Side-chain edits in a minibinder for translation initiation factor IF-3

The target was translation initiation factor IF-3 from the Terrabacteria group.

Target sequence: MSSFIFPKFLEVIGINKQKKDEAIVNEAIRAKEMLVITDTGEKLGVISRAKALNEAYDRGMDLVLVSPDANPPVAKMMDYSRFRFEQQKKLKEMKKNQKVTVVQEIQLSPTIEKHDFETKANKAKTILAKGNKVKITLRFYGRMIVHQELGKEVIDRFIESLQEVANIEAQPKMDGRIMFAVVAPKSEKDKEKEKKNIQ

Starting binder sequence: PGDEFIVVEYDENGDLQLTLIIDVEDGKMKIKASEDDVEIRIKKKDGILYARVRYKDFRAKIKVRVDGNRATLTIRELN

Modelled complex:
């Protein structure tokens, strides 16, 4: 029998939202009449819904309402399954080009104790495993600003503890009274390169 | 198009305590919470979107920056 106690945990996921327009097709068209354009671009004129549906059916095509807000509405004959497949492919390419980044900040103390250090390092490893970046910050209060080397040692040790799962994206540097660094998850290519360096 | 971030907080028993859905579109941020007694304060300063969230012992600062086609959310849990 095992018992498992989860530490308190914050999970963050970034998602690109896509607009999703679904066309009104075939029997879903409610308009009583519409301007119909064939698959070859020929205009059949303004005809009834029933006639428009029959014309598309006879040609083995779908009837798609491309301008529902027009007066009269405009419909076009096409192979909607093929059109939808090509639209989905185009949307997937757009997703690949758009970037969403999540950074979780972990705060350290220059005087951090061993247990707290290990807890935060384990939290950082979990964040990195989920594909998110970690911003490591260390704030100097009062006269501690004079002892920046102590904070540098802590941040360097923290980054070293993450070396198997992270690359350094921003080296430790000062911004006012805060020393910070940024680490990012290793890619599959980074992991492959490290394996190939075995002697 | 916009960007969405989902923040989930779990308690020490692994039970879901809070879900935040953060929508960023057209330089504006909207946050929906799974609980009714969540305090959320949103502001914009110098083109950067900020939020503070408080729910029971959970406190967080959120920053969202949009640079071209890249959206970055930074979150820090407060003690």
């Amino acid at each position: 029998m095992s018992s498992f106690i989860f530490p308190k945990f914050l999970e963050v996921i970034g998602i690109n939202k896509q607009k999703k327009d679904e066309a009104i097709v075939n029997e879903a068209i409610r308009a009583k009449e519409m301007l119909v354009i064939t698959d070859t671009g020929e205009k059949l004129g303004v005809i009834s819904r029933a006639k428009a549906l029959n014309e598309a059916y006879d040609r083995g095509m779908d009837l798609v309402l491309v301008s529902p807000d027009a007066n009269p509405p405009v419909a076009k004959m096409m192979d909607y399954s093929r059109f939808r497949f090509e639209q989905q492919k185009k949307l997937k390419e757009m997703k690949k080009n758009q970037k969403v980044t999540v950074v979780q900040e972990i705060q350290l103390s220059p005087t951090i104790e061993k247990h707290d250090f290990e807890t935060k390092a384990n939290k950082a490893k979990t964040i990195l495993a989920k594909g998110n970046k970690v911003k490591i910050t260390l704030r100097f209060y009062g006269r501690m600003i004079v002892h920046q080397e102590l904070g540098k040692e802590v941040i360097d040790r923290f980054i070293e503890s993450l070396q198997e799962v992270a690359n350094i994206e921003a080296q430790p540097k000062m911004d006012g009274r805060i020393m910070f660094a940024v680490v990012a998850p290793k890619s599959e290519k980074d992991k492959e390169k490290e394996k190939k360096n075995i002697q | 198009p916009g960007d969405e971030f989902i923040v989930v907080e779990y308690d020490e028993n692994g039970d879901l305590q809070l879900t935040l859905i953060i929508d960023v579109e057209d330089g504006k941020m909207k946050i929906k919470a799974s609980e009714d007694d969540v305090e959320i304060r949103i502001k914009k300063k110098d083109g950067i979107l900020y939020a503070r969230v408080r729910y029971k012992d959970f406190r967080a600062k959120i920053k969202v920056r949009v640079d071209g086609n890249r959206a970055t959310l930074t979150i820090r849990e407060l003690n």

Every structure and binding outcome described here was predicted by computation rather than measured.

The first design carried the edit D11→L, and predicted binding was reduced relative to the starting binder, which remained the baseline. The loop aspartate had only grazed target F6, P7 and K8, yet with leucine the binder could not be placed reliably. Such slight contacts do not explain the loss.

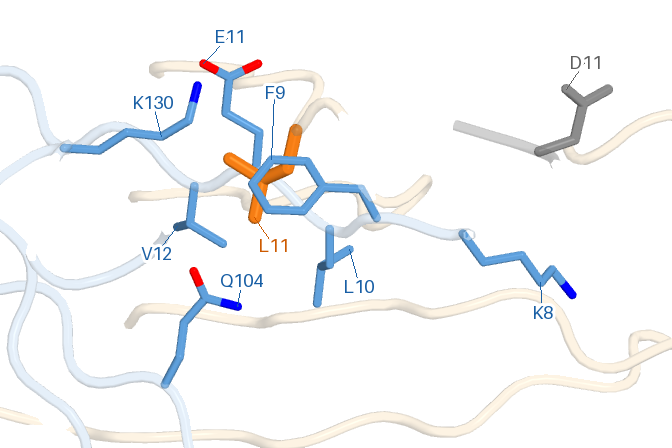
D11→L overlaid on the baseline pose near target K8, F9 and L10, with the old side chain gray, the new one orange and target residues blue. Throughout, dashed lines are the polar contacts of just the one model drawn; the text counts only contacts that most of the models share.

The edit L73→D, in binder strand 7, was predicted to be deleterious. L73 had formed backbone hydrogen bonds with target T101 and V103, and the variant had no dependable binding mode. Aspartate is charged and a poor strand former, so it may have undermined this pairing.

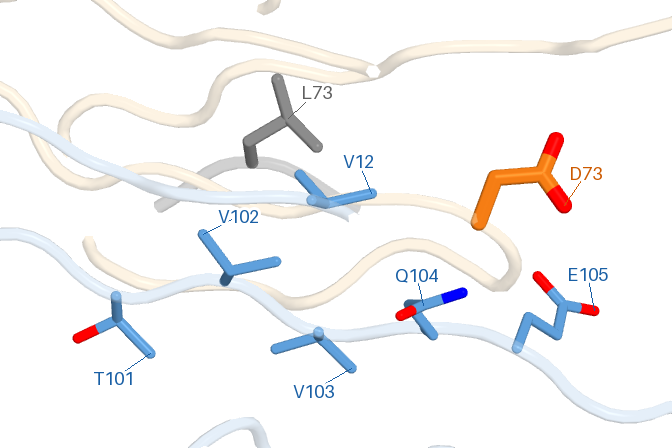
L73→D overlaid on the baseline pose beside target T101, V102 and V103.

A design combining N69→Q and R76→K was inferior by the score. Loop residue N69 had hydrogen-bonded to the backbone of target N97 and K99, while R76, in strand 7, had made a salt bridge with target E105 and a hydrogen bond to Q107. Both edits preserved chemical class but altered reach. No convincing complex emerged, and either could have been responsible.

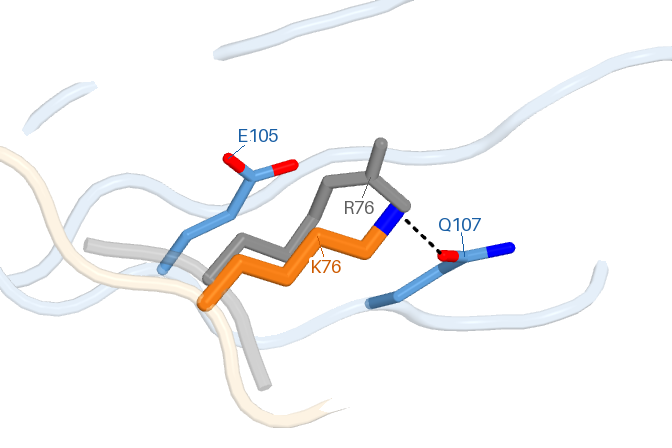
R76→K with target E105 and Q107.

With R76→L and E77→Q in strand 7, predicted affinity fell. Leucine could not supply the arginine's salt bridge to target E105, and glutamine removed a negative charge that had lain at the margin of target L10 and K123. Lost electrostatic attraction is a plausible cause, although the binder's placement was uncertain.

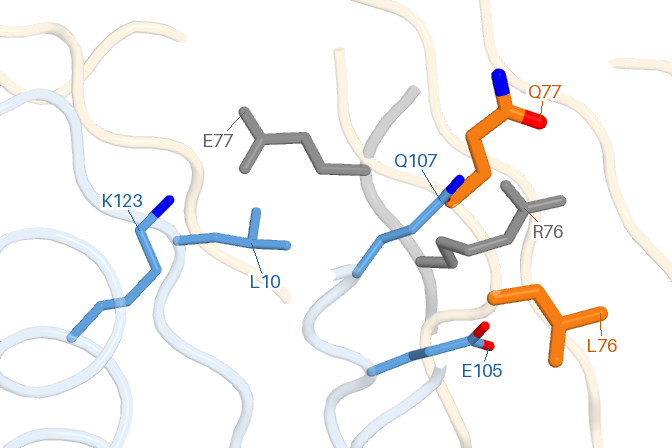
R76→L and E77→Q overlaid on the baseline pose near target L10, E105, Q107 and K123.

The edit F5→M, in binder strand 1, reduced predicted binding. The phenylalanine had rested against target G14, V100 and V102, bridging two segments far apart in sequence. The variant gave no well-defined complex, perhaps because flexible methionine could not replace a broad, rigid ring on this nonpolar patch.

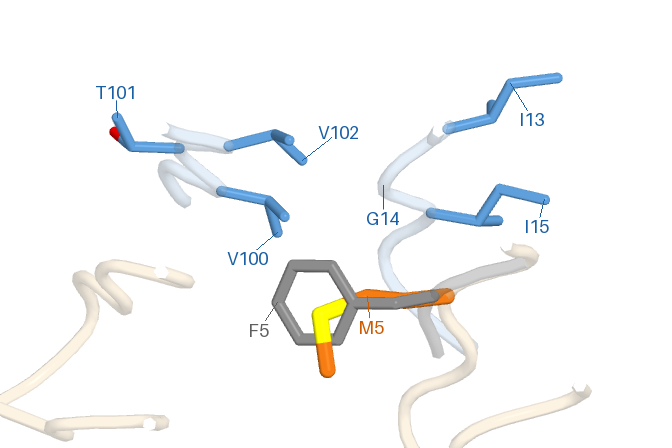
F5→M overlaid on the baseline pose against target G14, V100 and V102.

Together, V7→I and D57→N were predicted to be neutral and were not retained. In strand 1, isoleucine kept the valine's contact with target V12 and also reached L10. The loop asparagine, however, gave up the aspartate's salt bridge with target K8. The gain and loss may have cancelled, or both may have mattered little.

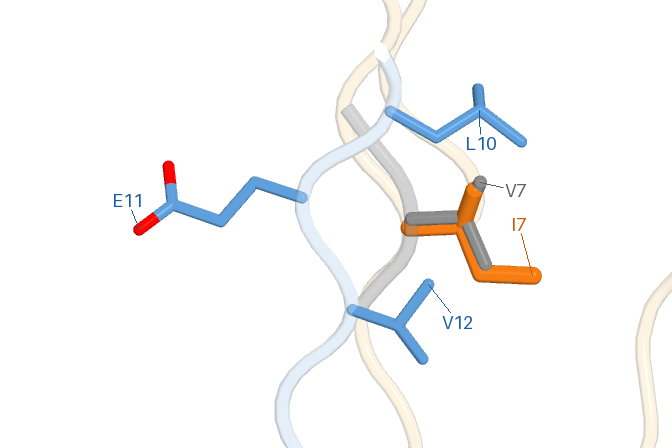
V7→I beside target L10, E11 and V12.

Predicted affinity fell when N69→I was paired with L73→Y. N69 had bonded to the backbone of target N97 and K99, and L73 to that of T101 and V103, but the variant could not be positioned with confidence. Isoleucine lacks a hydrogen-bonding side chain and tyrosine needs more room than leucine, so either might have disturbed this stretch.

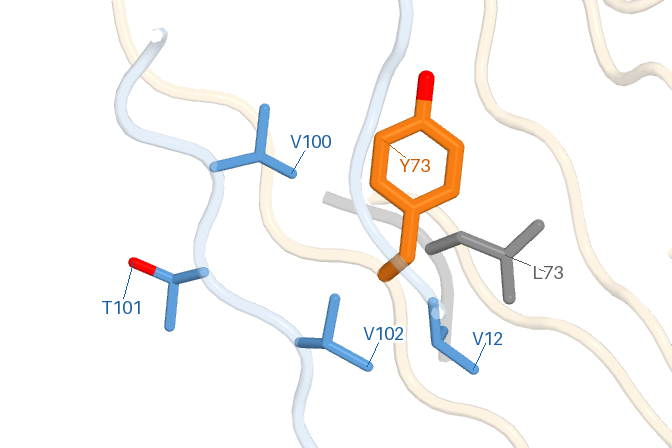
L73→Y near target V12, V100, T101 and V102.

The design with D23→N and I75→M was inferior by the score, leaving the starting binder as the baseline. D23, in strand 2, had formed a salt bridge with target K17. I75, in strand 7, had lain against target L10 and Q104 while pairing with the backbone of V103 and E105. The edits removed a charge and a strand-favoring branched side chain, but no trustworthy pose was obtained and their effects could not be separated.

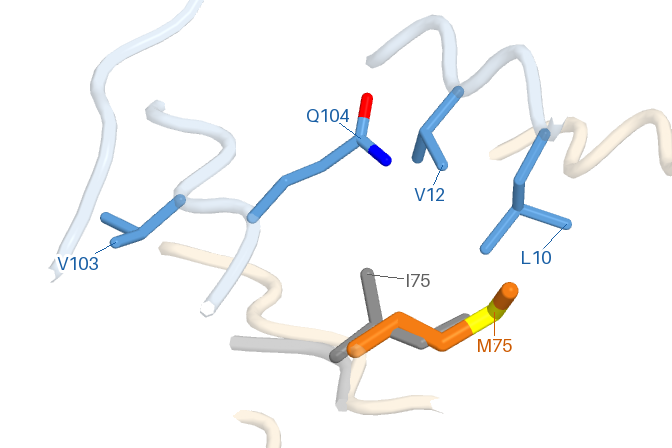
I75→M overlaid on the baseline pose among target L10, V12, V103 and Q104.

With D3→W, predicted affinity rose, and this design became the baseline. The aspartate, early in strand 1, had only skirted target I15, N16, K17, Q98 and V100. Tryptophan made hydrogen bonds to target N16 and the backbone of K99, suggesting that a larger side chain could tie the two target segments together. Elsewhere, binder N69 gained packing against target N97, and binder E4 lost its packing against target K17.

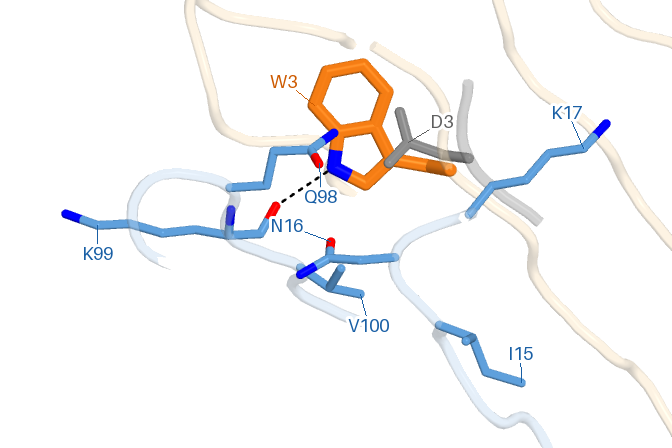
D3→W among target N16, K17, Q98, K99 and V100.

The loop edit N13→M left predicted binding unchanged and was not kept. Asparagine had made only glancing contact with target F6, and methionine found no lasting partner, as would be expected at the fringe of an interface.

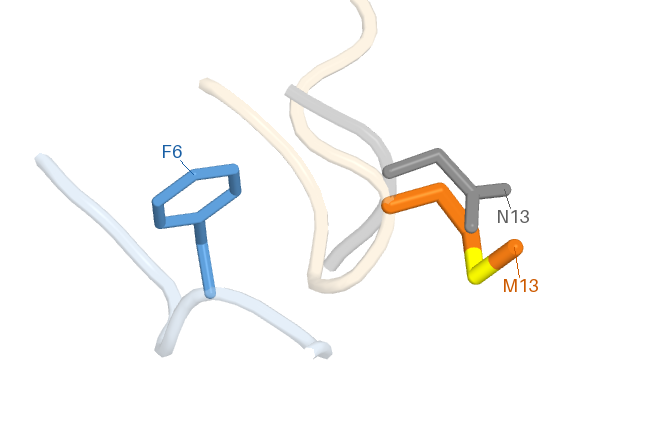
N13→M near target F6.

The edit R70→S, in strand 7, was predicted to be beneficial and joined W3 in the baseline. Arginine had hydrogen-bonded to target T101 but also pressed against target K99, bringing two positive charges together. Serine hardly reached K99, so relief of repulsion probably outweighed the lost contacts. Binder W3 also settled against target V100, while binder N69 lost its packing against target N97.

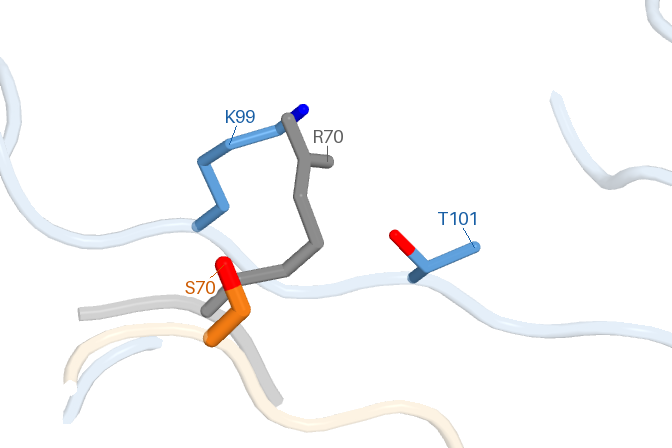
R70→S beside target K99 and T101.

A design adding E4→M and V8→K in strand 1 was superior by the score, and both edits were carried forward. Methionine kept the backbone bond to target I15 and the packing against K17, though not the glutamate's salt bridge to that lysine. Binder K8, like the valine before it, paired with the backbone of target E11. A salt bridge between binder E9 and target K8 also disappeared. These contacts do not account for the gain, and neither edit can be credited alone.

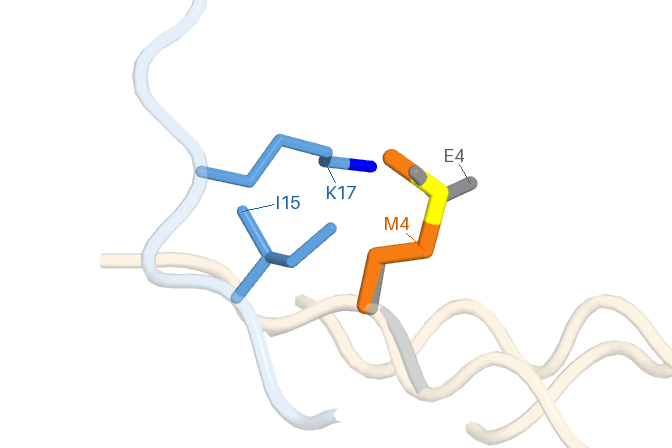
E4→M with target I15 and K17.

Predicted binding was greatly reduced by Y10→E with A71→F. In strand 1, glutamate kept the backbone bond to target F9 but replaced the tyrosine's hydrogen bond to target E11 with a close approach of like charges. In strand 7, F71 still paired with target K99 and T101. However, binder W3 lost its hydrogen bonds to target N16 and K99, and binder G2 lost one to target Q98. New packing of W3 against target I15, and of binder D23 against target K17, evidently did not compensate. Repulsion and crowding may both have contributed.

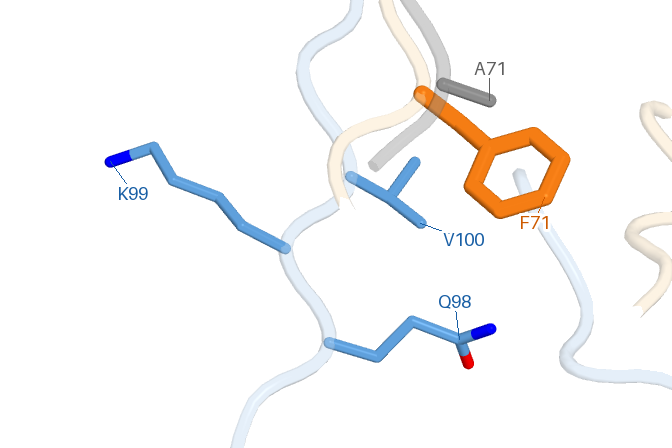
A71→F beside target Q98, K99 and V100.

The pair I6→E and R76→S was predicted to be neutral, and the baseline stood. Position 6 kept its backbone bond to target I13. Serine lost the arginine's salt bridge to target E105 and its contacts with Q107, but still touched E105 and hydrogen-bonded to it. The salt bridge thus appeared dispensable here, which cautions against blaming position 76 alone for the earlier losses involving lysine and leucine.

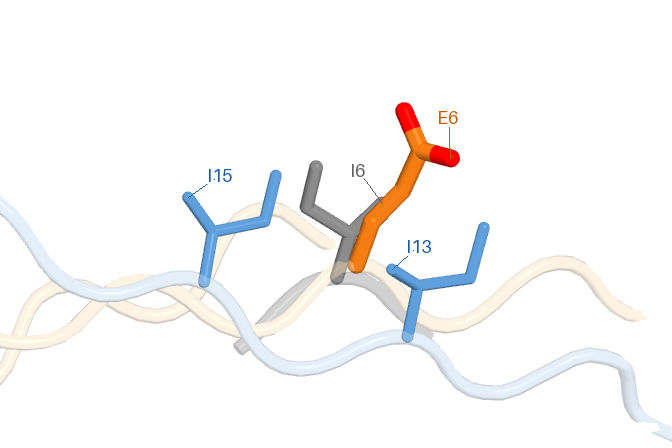
I6→E beside target I13 and I15.

With the single edit A71→Q, predicted affinity fell sharply. Backbone pairing with target K99 and T101 persisted, but the hydrogen bonds from binder G2 to target Q98 and from binder W3 to target K99 were lost, just as in the design containing F71. Since two chemically different side chains shared this pattern, the likely cause was bulk that displaced the start of strand 1.

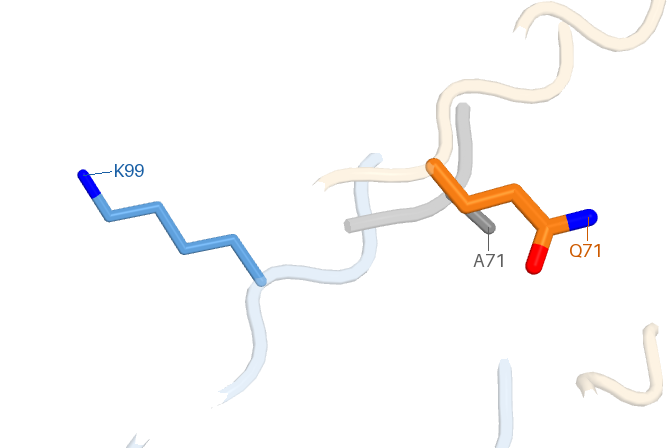
A71→Q next to target K99.

Predicted binding was unchanged by T74→I, which was not adopted. Threonine and isoleucine, both branched residues suited to strand 7, each lay against target V103, and the added hydrophobicity brought no evident advantage.

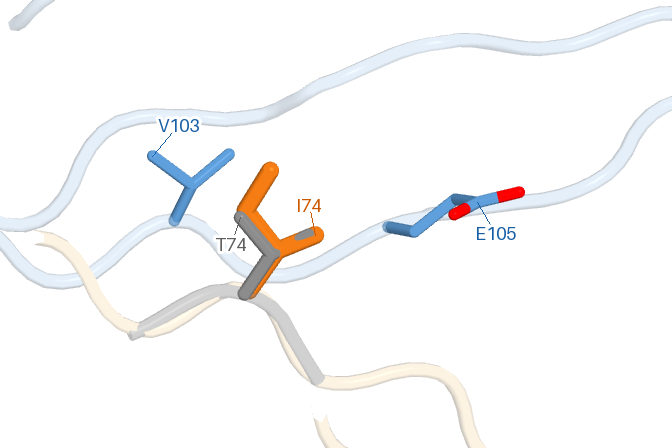
T74→I near target V103 and E105.

The best design overall carried D3→W, E4→M, V8→K and R70→S. It was far superior to the starting binder by the score, and its interface was predicted with confidence.

Final binder sequence: PGWMFIVKEYDENGDLQLTLIIDVEDGKMKIKASEDDVEIRIKKKDGILYARVRYKDFRAKIKVRVDGNSATLTIRELN

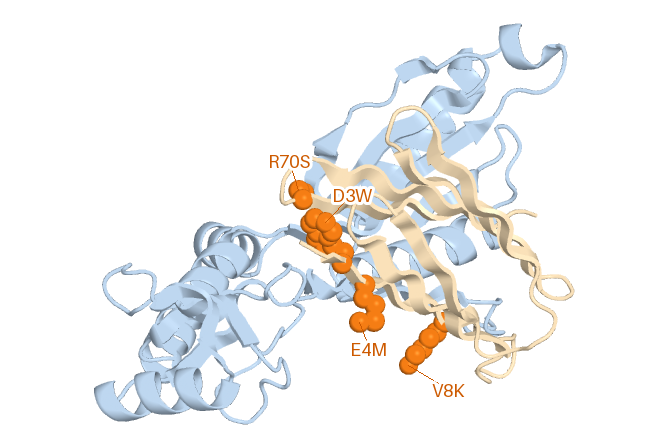
The final complex, with the target pale blue, the binder pale orange and the side chains that differ from the start as orange spheres.

The predictions favored a binder that paired backbone to backbone with two target segments, strand 1 along target F9 to K17 and strand 7 along target K99 to E105. On strand 1, they favored tryptophan at position 3, reaching target N16 and Q98 to V100, and phenylalanine at position 5, covering target G14, V100 and V102. M4 and K8 were favored as a pair. On strand 7, they favored a small uncharged residue at position 70, alanine at 71 and leucine at 73. Binder Y10, D23, N69 and I75 supplied hydrogen bonds, a salt bridge and nonpolar packing that seemed worth keeping, although each was changed only alongside another residue.

Binder positions 6, 7, 13, 57, 74 and 76 each tolerated at least one substitution without predicted gain. The predictions argued against bulk at position 71, aspartate at 73, methionine at 5 and leucine at 11, and they suggested avoiding a positive charge beside target K99 or, less certainly, a negative one beside target E11.